Client: The target is a DUF2203 family protein from Actinomycetota.

Target sequence: MDSDPVDRYFSVEQARAALPDIVEQAERLIDLRWRLADAQFDLQHAEAPDSSVPEAKALEARVHDIVEGFTQQGLQVKGVAPLLLDFPAQVEGREGLLCWLEREPDLAYWHPVELGFMGRRPIPD

Starting binder: RLTAAELLFSRRILSPASREALRELLAAVEADDRERARRVFEKHRPVVEQNLQGIRVFEAAESDDARAREKALFFLKEYFAR

Structure prediction before any mutation:
Amino acid sequence: MDSDPVDRYFSVEQARAALPDIVEQAERLIDLRWRLADAQFDLQHAEAPDSSVPEAKALEARVHDIVEGFTQQGLQVKGVAPLLLDFPAQVEGREGLLCWLEREPDLAYWHPVELGFMGRRPIPD
Amino acid sequence: RLTAAELLFSRRILSPASREALRELLAAVEADDRERARRVFEKHRPVVEQNLQGIRVFEAAESDDARAREKALFFLKEYFAR
């Protein structure tokens, strides 16, 4: 079913091992979000430089590329502002998602697929 | 296409504490009261530090750069208008 297509499952250890690179890309995305918001502010004000439209388009493309990179790694992107990433996993013998919200210091939470972020609980280990 | 406010602040995920901190900041920025904005930032620092975009808006709100403060006001007004 397309609502739950999973290219791979992560173990907790695999997800934690992948996290440093994901954090690096997340920090780039966070910076791009600010720069894009700033560019959108400039476009709505009379002082906008001639380069404002192509700059905003380039920033949007870079945001898209980072988000696409997460999905290509097998993650589900549940939100972009803030960035919310889910790692498909089997937890306690059931379908679940290891859950990481931007700036969390480690991968510490999961939730059953049906409960979503609001149902997240500590990873049992 | 997300607005500037939606790029910075998601209503679904921000905690009630984060939302209250942003409301207090808006009041300070509307009054153009940098010292008040600084006090709001310090009061709410643990909550704000969990969200990098929030830190940048708080820093802009207390900046001695008037354009930065104008941007902070714009972002906050857009957030609460939705």
């Amino acid at each position: 079913m397309d609502s739950d297509p999973v290219d791979r499952y992560f173990s907790v250890e695999q997800a934690r091992a992948a996290l440093p690179d994901i954090v690096e890309q997340a920090e780039r995305l966070i910076d791009l979000r600010w720069r894009l918001a700033d560019a959108q502010f400039d476009l709505q004000h009379a002082e906008a430089p001639d380069s404002s439209v192509p700059e905003a388009k380039a920033l949007e493309a870079r945001v898209h590329d980072i988000v696409e990179g997460f999905t290509q790694q097998g993650l589900q992107v549940k939100g972009v502002a803030p960035l919310l990433l889910d790692f498909p996993a089997q937890v306690e013998g059931r379908e679940g998602l290891l859950c990481w919200l931007e700036r969390e210091p480690d991968l510490a939470y999961w939730h059953p697929v049906e409960l979503g972020f609001m149902g997240r609980r500590p990873i049992p280990d | 296409r997300l607005t500037a406010a939606e790029l910075l602040f998601s209503r679904r995920i921000l905690s009630p504490a984060s939302r209250e901190a942003l409301r207090e900041l808006l009041a300070a920025v509307e009054a153009d009261d940098r010292e008040r904005a600084r006090r709001v930032f310090e009061k709410h620092r643990p909550v704000v530090e969990q969200n990098l975009q929030g830190i940048r808006v708080f820093e802009a709100a207390e900046s001695d750069d008037a354009r930065a403060r104008e941007k902070a006001l714009f972002f906050l007004k857009e957030y609460f208008a939705r």

All structures and binding effects here are predictions from modelled interfaces, not measurements.

What happens with Q to N at binder position 53?

Consultant: Q53, in helix 4, rests against target R33. The design ranks better and becomes the template, the base for further edits. N53 hydrogen-bonds to the backbone of target I30 and meets W34, so the shorter amide probably fits this spot more closely.

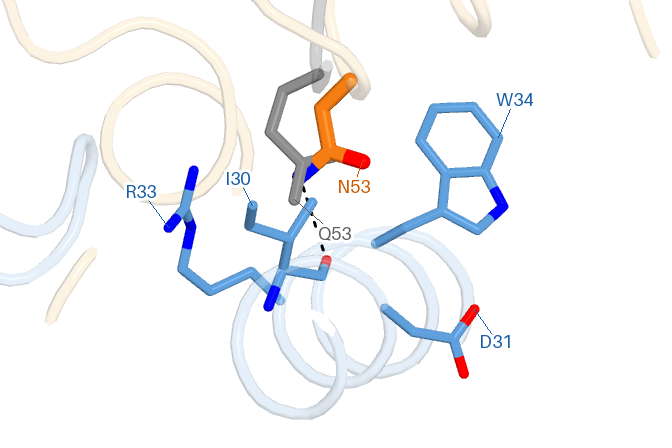
Q to N at position 53, with the old side chain gray, the new one orange and target I30, D31, R33 and W34 blue. Each close-up shows one of several predicted models, with close polar atoms joined by dashes; some don't hold up in repeat predictions, and the text doesn't count them.

Client: And G to M at position 54?

Consultant: G54, also in helix 4, has no stable contact with the target. The edit is a predicted loss and is dropped. Methionine finds no partner either, while binder S10 loses contacts with target A81 and binder L52 with target R103. The added bulk may shift how the binder sits.

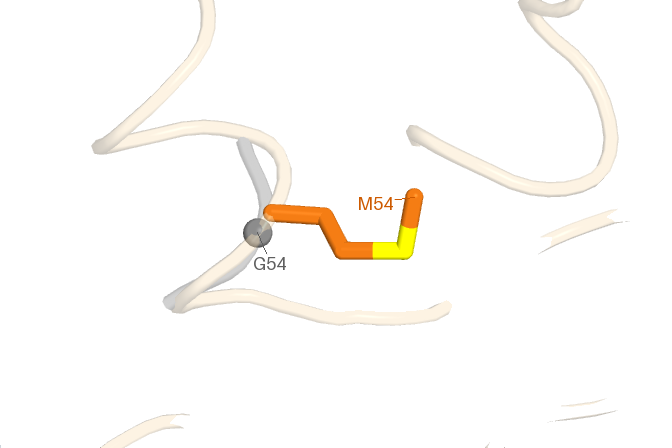
G to M at position 54, with the old binder superimposed on the new pose.

Client: What about L to Q at position 2 with K to E at position 71?

Consultant: The backbone of loop residue L2 hydrogen-bonds to target Q40. K71, in helix 5, forms a salt bridge with target D38 and leans on F41. Predicted affinity falls sharply, so the template stays. No reliable binding arrangement emerges. Glutamate would plausibly repel D38, though either edit could contribute.

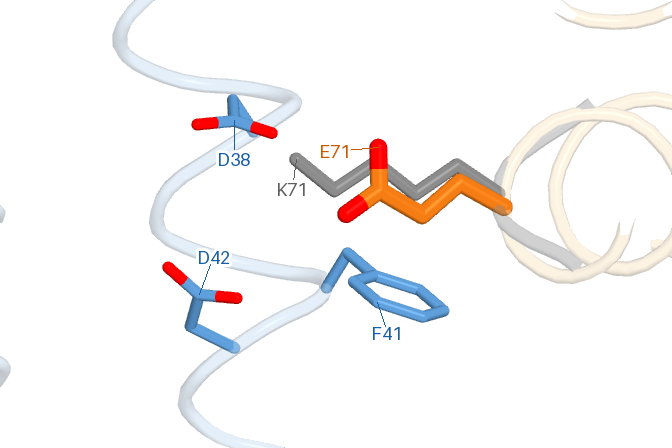
K to E at position 71, overlaid on the template's pose near target D38, F41 and D42.

Client: How about N to Y at position 53 with F to N at position 74?

Consultant: N53 engages target I30 and W34, while F74, in helix 5, lies against target F41, Q44 and H45. This design ranks far worse and is discarded. Its placement is uncertain, but tyrosine may crowd a site suited to a short amide, and asparagine gives up a broad aromatic surface.

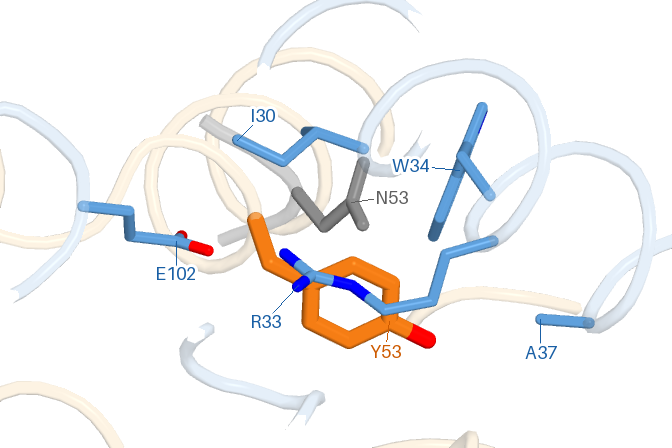
N to Y at position 53, near target I30, R33 and W34.

Client: Next, A to G at position 5 and R to Q at position 82?

Consultant: Neither A5 in helix 1 nor the terminal R82 touches the target consistently. The predicted effect is positive, and both edits enter the template. The new residues make no steady contact either. Elsewhere, binder L52 gains a backbone hydrogen bond to target E102, while some contacts disappear, including binder F75 against target F41. These shifts don't clearly explain the gain.

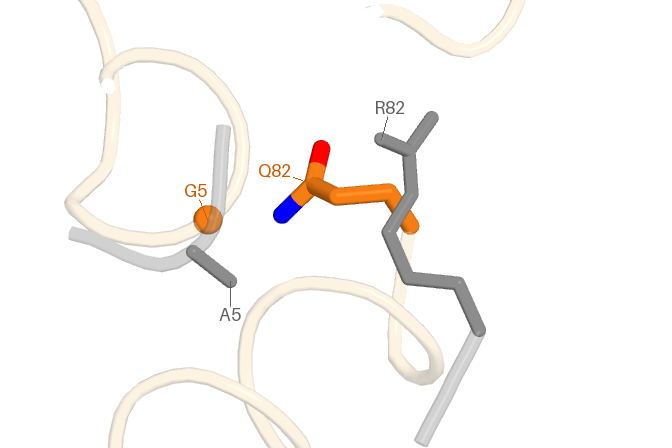
A to G at position 5 and R to Q at position 82.

Client: What do L to F at position 8 and I to E at position 13 do?

Consultant: L8, in helix 1, sits on target W34 and A37, and loop residue I13 covers target G79, P82 and L84. The pair is predicted to diminish binding greatly and is not kept. The binder has no dependable placement. Phenylalanine may be too bulky, or glutamate may be costly to bury on a nonpolar patch.

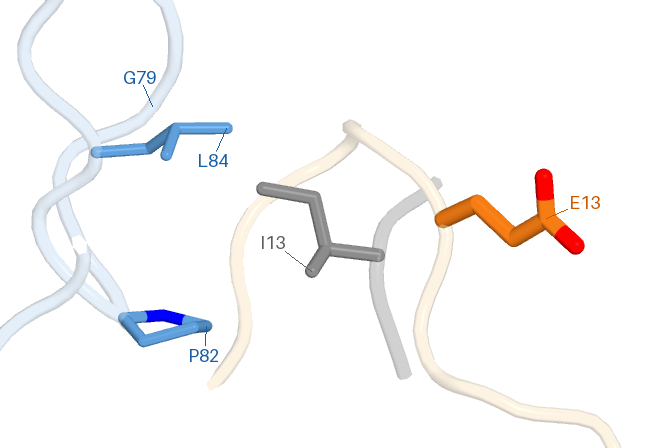
I to E at position 13, beside target G79, P82 and L84.

Client: And G to M at position 54 on the current template?

Consultant: G54 still has no lasting target partner. This time the predicted loss is large, and glycine stays. M54 adds no steady contact. The backbone of binder Q50 gains a hydrogen bond to target R103, but binder L7, S10 and L52 lose contacts with target R33, A81 and E102, respectively. That suggests an indirect effect, perhaps because the fold needs glycine's small size.

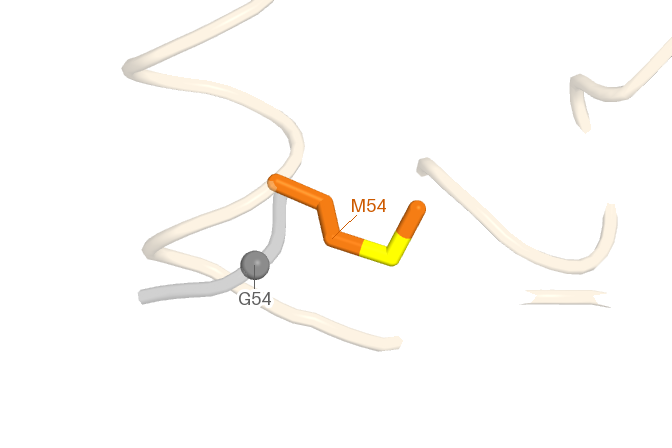
G to M at binder position 54.

Client: What about L to P at position 52 with N to A at position 53?

Consultant: Loop residue L52 touches target I30 and R103, and its backbone bonds to E102. N53 holds target I30 and W34. The design ranks worse, leaving the template unchanged. Proline keeps the packing but loses the hydrogen bond, possibly because it lacks a backbone NH. Alanine only grazes the target, and binder V57 slips off W34. Either edit could be responsible.

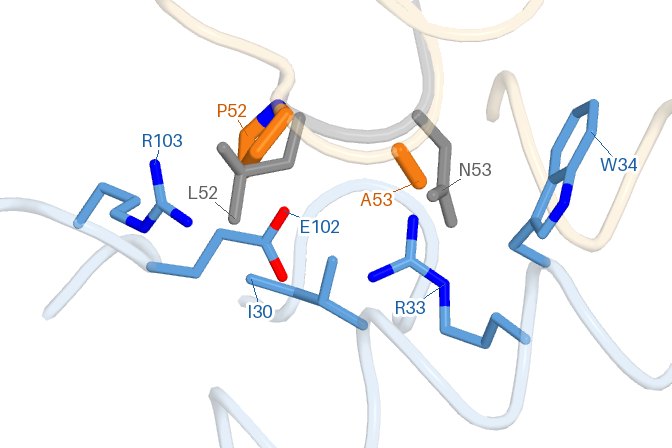
L to P at position 52 and N to A at position 53, near target I30, W34, E102 and R103.

Client: Suppose we combine V to L at position 29, Q to K at position 50 and L to D at position 52?

Consultant: V29, in helix 2, has no regular target contact. Q50, in helix 3, brushes target P82, E102 and R103, and L52 engages target I30, E102 and R103. Predicted affinity falls, so the template stands. L29 and K50 have no steady partners, D52 scarcely reaches R103, and binder L7 and N53 lose their hydrogen bonds to the target. The likely cost is contact lost without replacement.

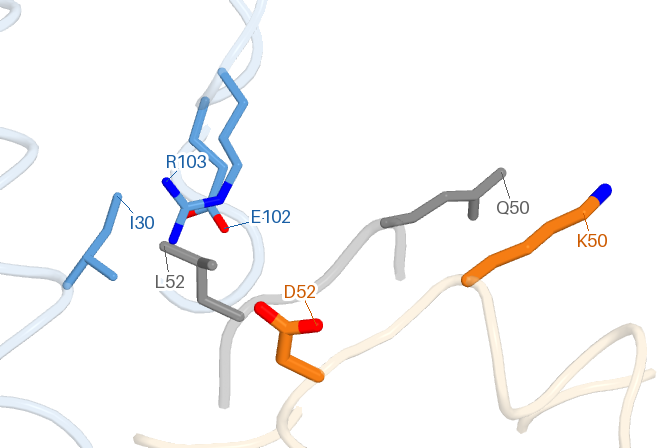
L to D at position 52 and Q to K at position 50, with target I30, E102 and R103.

Client: What happens with K to F at position 71 and F to L at position 75?

Consultant: In helix 5, K71 pairs with target D38 and touches F41, while F75 rests on target W34 and A37. The predicted effect is strongly negative, and neither edit is kept. The new contacts can't be placed with confidence. Phenylalanine cannot form the salt bridge and leucine may cover W34 less well, so either could matter.

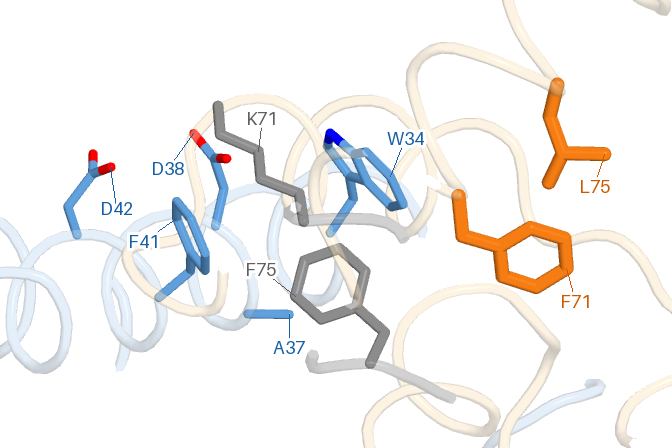
K to F at position 71 and F to L at position 75, overlaid on the template's pose near target W34, A37, D38 and F41.

Client: And I to T at position 13, L to D at position 52 and A to L at position 60?

Consultant: I13 lies on target G79, P82 and L84, and L52 on target I30, E102 and R103. A60, in helix 4, has no steady partner. This is a predicted gain, and all three edits join the template. T13 stays against P82 and L84 and adds a hydrogen bond to P82's backbone. D52 now forms a salt bridge with R103, and L60 reaches target W34. Binder S10 gains bonds to the backbone of target V80 and A81, though binder N53 loses its bond to I30. Each new side chain seems to suit its surroundings here, but none can be credited alone, and aspartate's earlier showing suggests it depends on context.

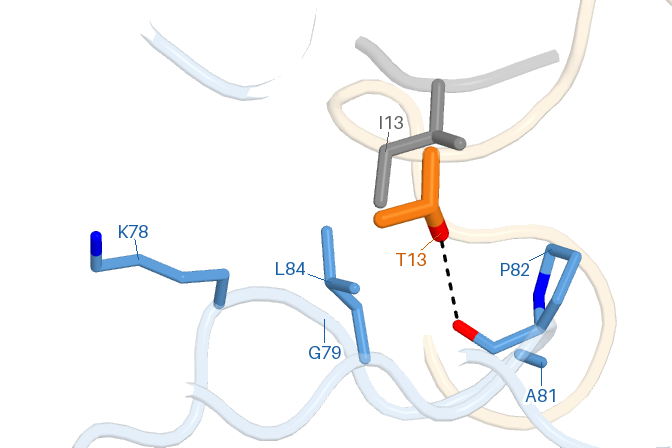
I to T at position 13, with target K78, G79, A81, P82 and L84.

Client: What about Q to K at position 50 by itself?

Consultant: The backbone of Q50 hydrogen-bonds to target R103. Predicted affinity is about unchanged, and the template keeps glutamine. K50 makes no lasting contact, which suggests that bond contributes little.

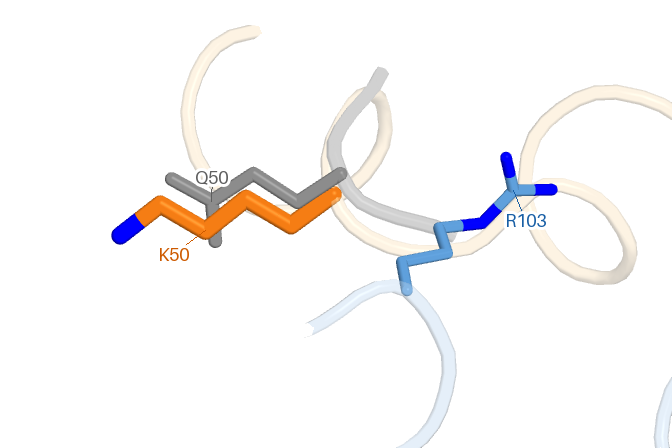
Q to K at position 50, near target R103.

Client: How about L to Q at position 14 with Y to A at position 79?

Consultant: Loop residue L14 just grazes target P82, and Y79, in helix 5, has no consistent partner. The pair is predicted to boost binding and enters the template. Q14 only brushes target A81 and P82, and A79 holds nothing steadily. Elsewhere, binder T13 meets target K78, and binder D52 gains a salt bridge with target R33 while nearing the like-charged E102. The benefit may be indirect, through a small adjustment in fit.

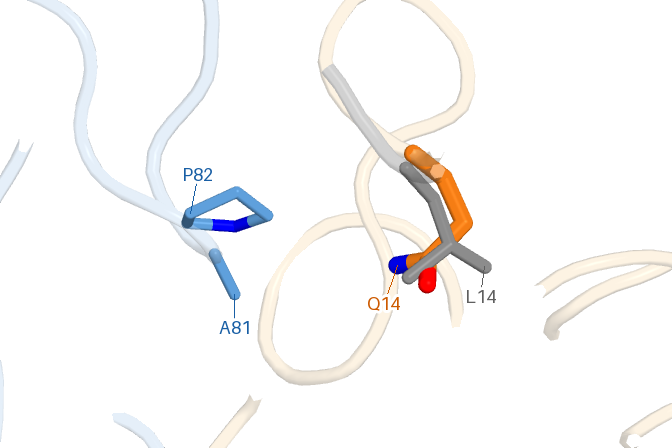
L to Q at position 14, beside target A81 and P82.

Client: And V to I at position 48?

Consultant: V48, in helix 3, has no stable target contact. The design ranks about the same, so valine stays. Isoleucine finds no partner either. Binder T13 picks up target G79, while binder D52 loses both its salt bridge with target R33 and its closeness to E102, shifts that may offset each other.

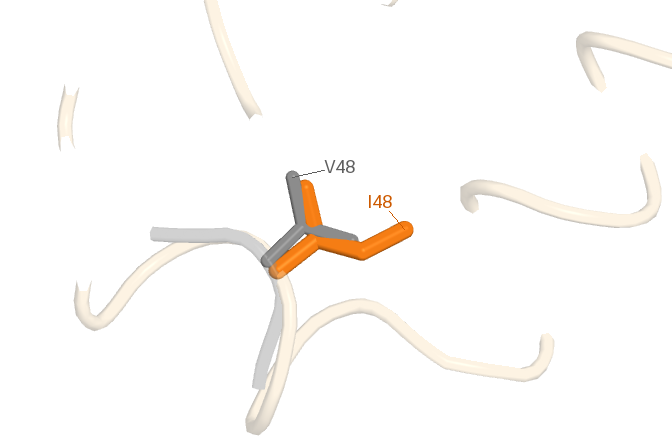
V to I at binder position 48.

Client: What do K to E at position 71 and F to N at position 74 do together?

Consultant: K71 pairs with target D38 and leans on F41, and F74 covers target Q40, F41 and Q44. Predicted affinity falls steeply, and the template stands. No trustworthy arrangement emerges. Repulsion from D38 and lost aromatic packing are both plausible causes, but neither edit appears alone.

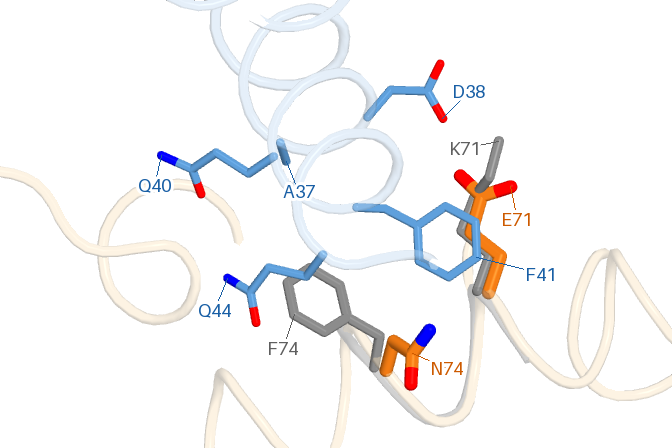
K to E at position 71 and F to N at position 74, overlaid on the template's pose near target D38, Q40, F41 and Q44.

Client: And F to K at position 75?

Consultant: F75 lies against target W34, A37 and D38. The design ranks far worse and is dropped. Lysine still touches W34 and forms a salt bridge with D38, but leaves A37. Binder Q50 and N51 gain contacts, while binder L7 loses target R33 and binder S10 loses target G79 and V80. The ring probably helps seat the binder in a way that a charge pair cannot replace.

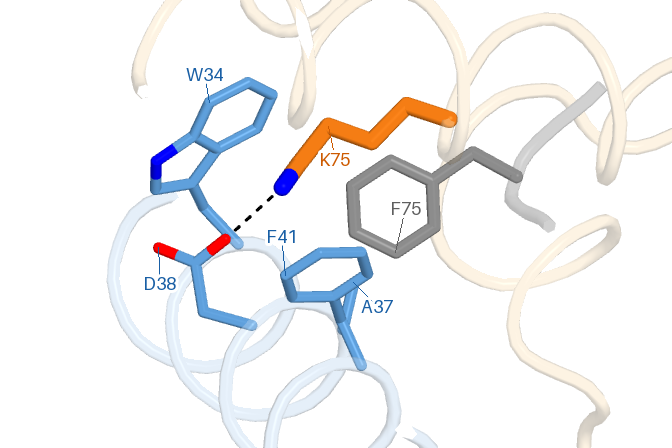
F to K at position 75, with target W34, A37, D38 and F41.

Client: Which design is best overall?

Consultant: The current template, which ranks far better than the start. Its edited residues are G5, T13, Q14, D52, N53, L60, A79 and Q82.

Final binder: RLTAGELLFSRRTQSPASREALRELLAAVEADDRERARRVFEKHRPVVEQNDNGIRVFELAESDDARAREKALFFLKEAFAQ

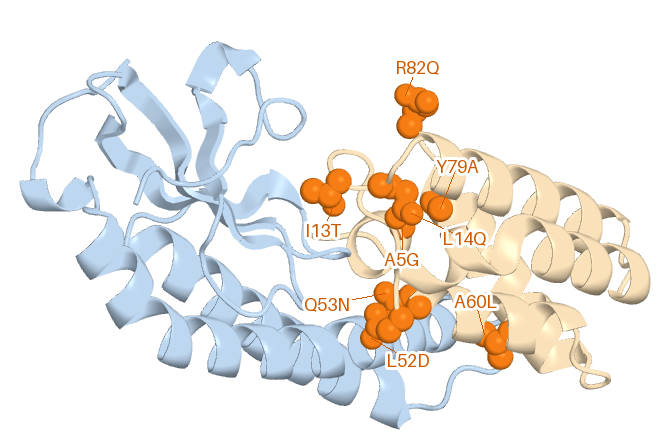
The final complex, with the target pale blue, the binder pale orange and side chains that differ from the start as orange spheres.

Client: So what does this target want from a binder?

Consultant: The predictions favor nonpolar cover along the target helix bearing W34, A37 and F41. Binder L7, L8, V57 and L60 supply it, along with rings at positions 74 and 75. Positive side chains at binder positions 67 and 71 complement target D42, E47 and D38.

At the target loop from G79 to P82, the favored design uses small hydroxyl side chains, binder S10 and T13, to bond to the backbone. A short amide is preferred at position 53, and aspartate at 52 can pair with a target arginine, though its own contribution is unclear.

The predictions argue against methionine in place of glycine at 54 and lysine in place of the ring at 75. With less certainty, because the edits come in pairs, they also disfavor glutamate at 13, bulky rings at 8 or 53, and giving up the positive charge at 71 or the ring at 74.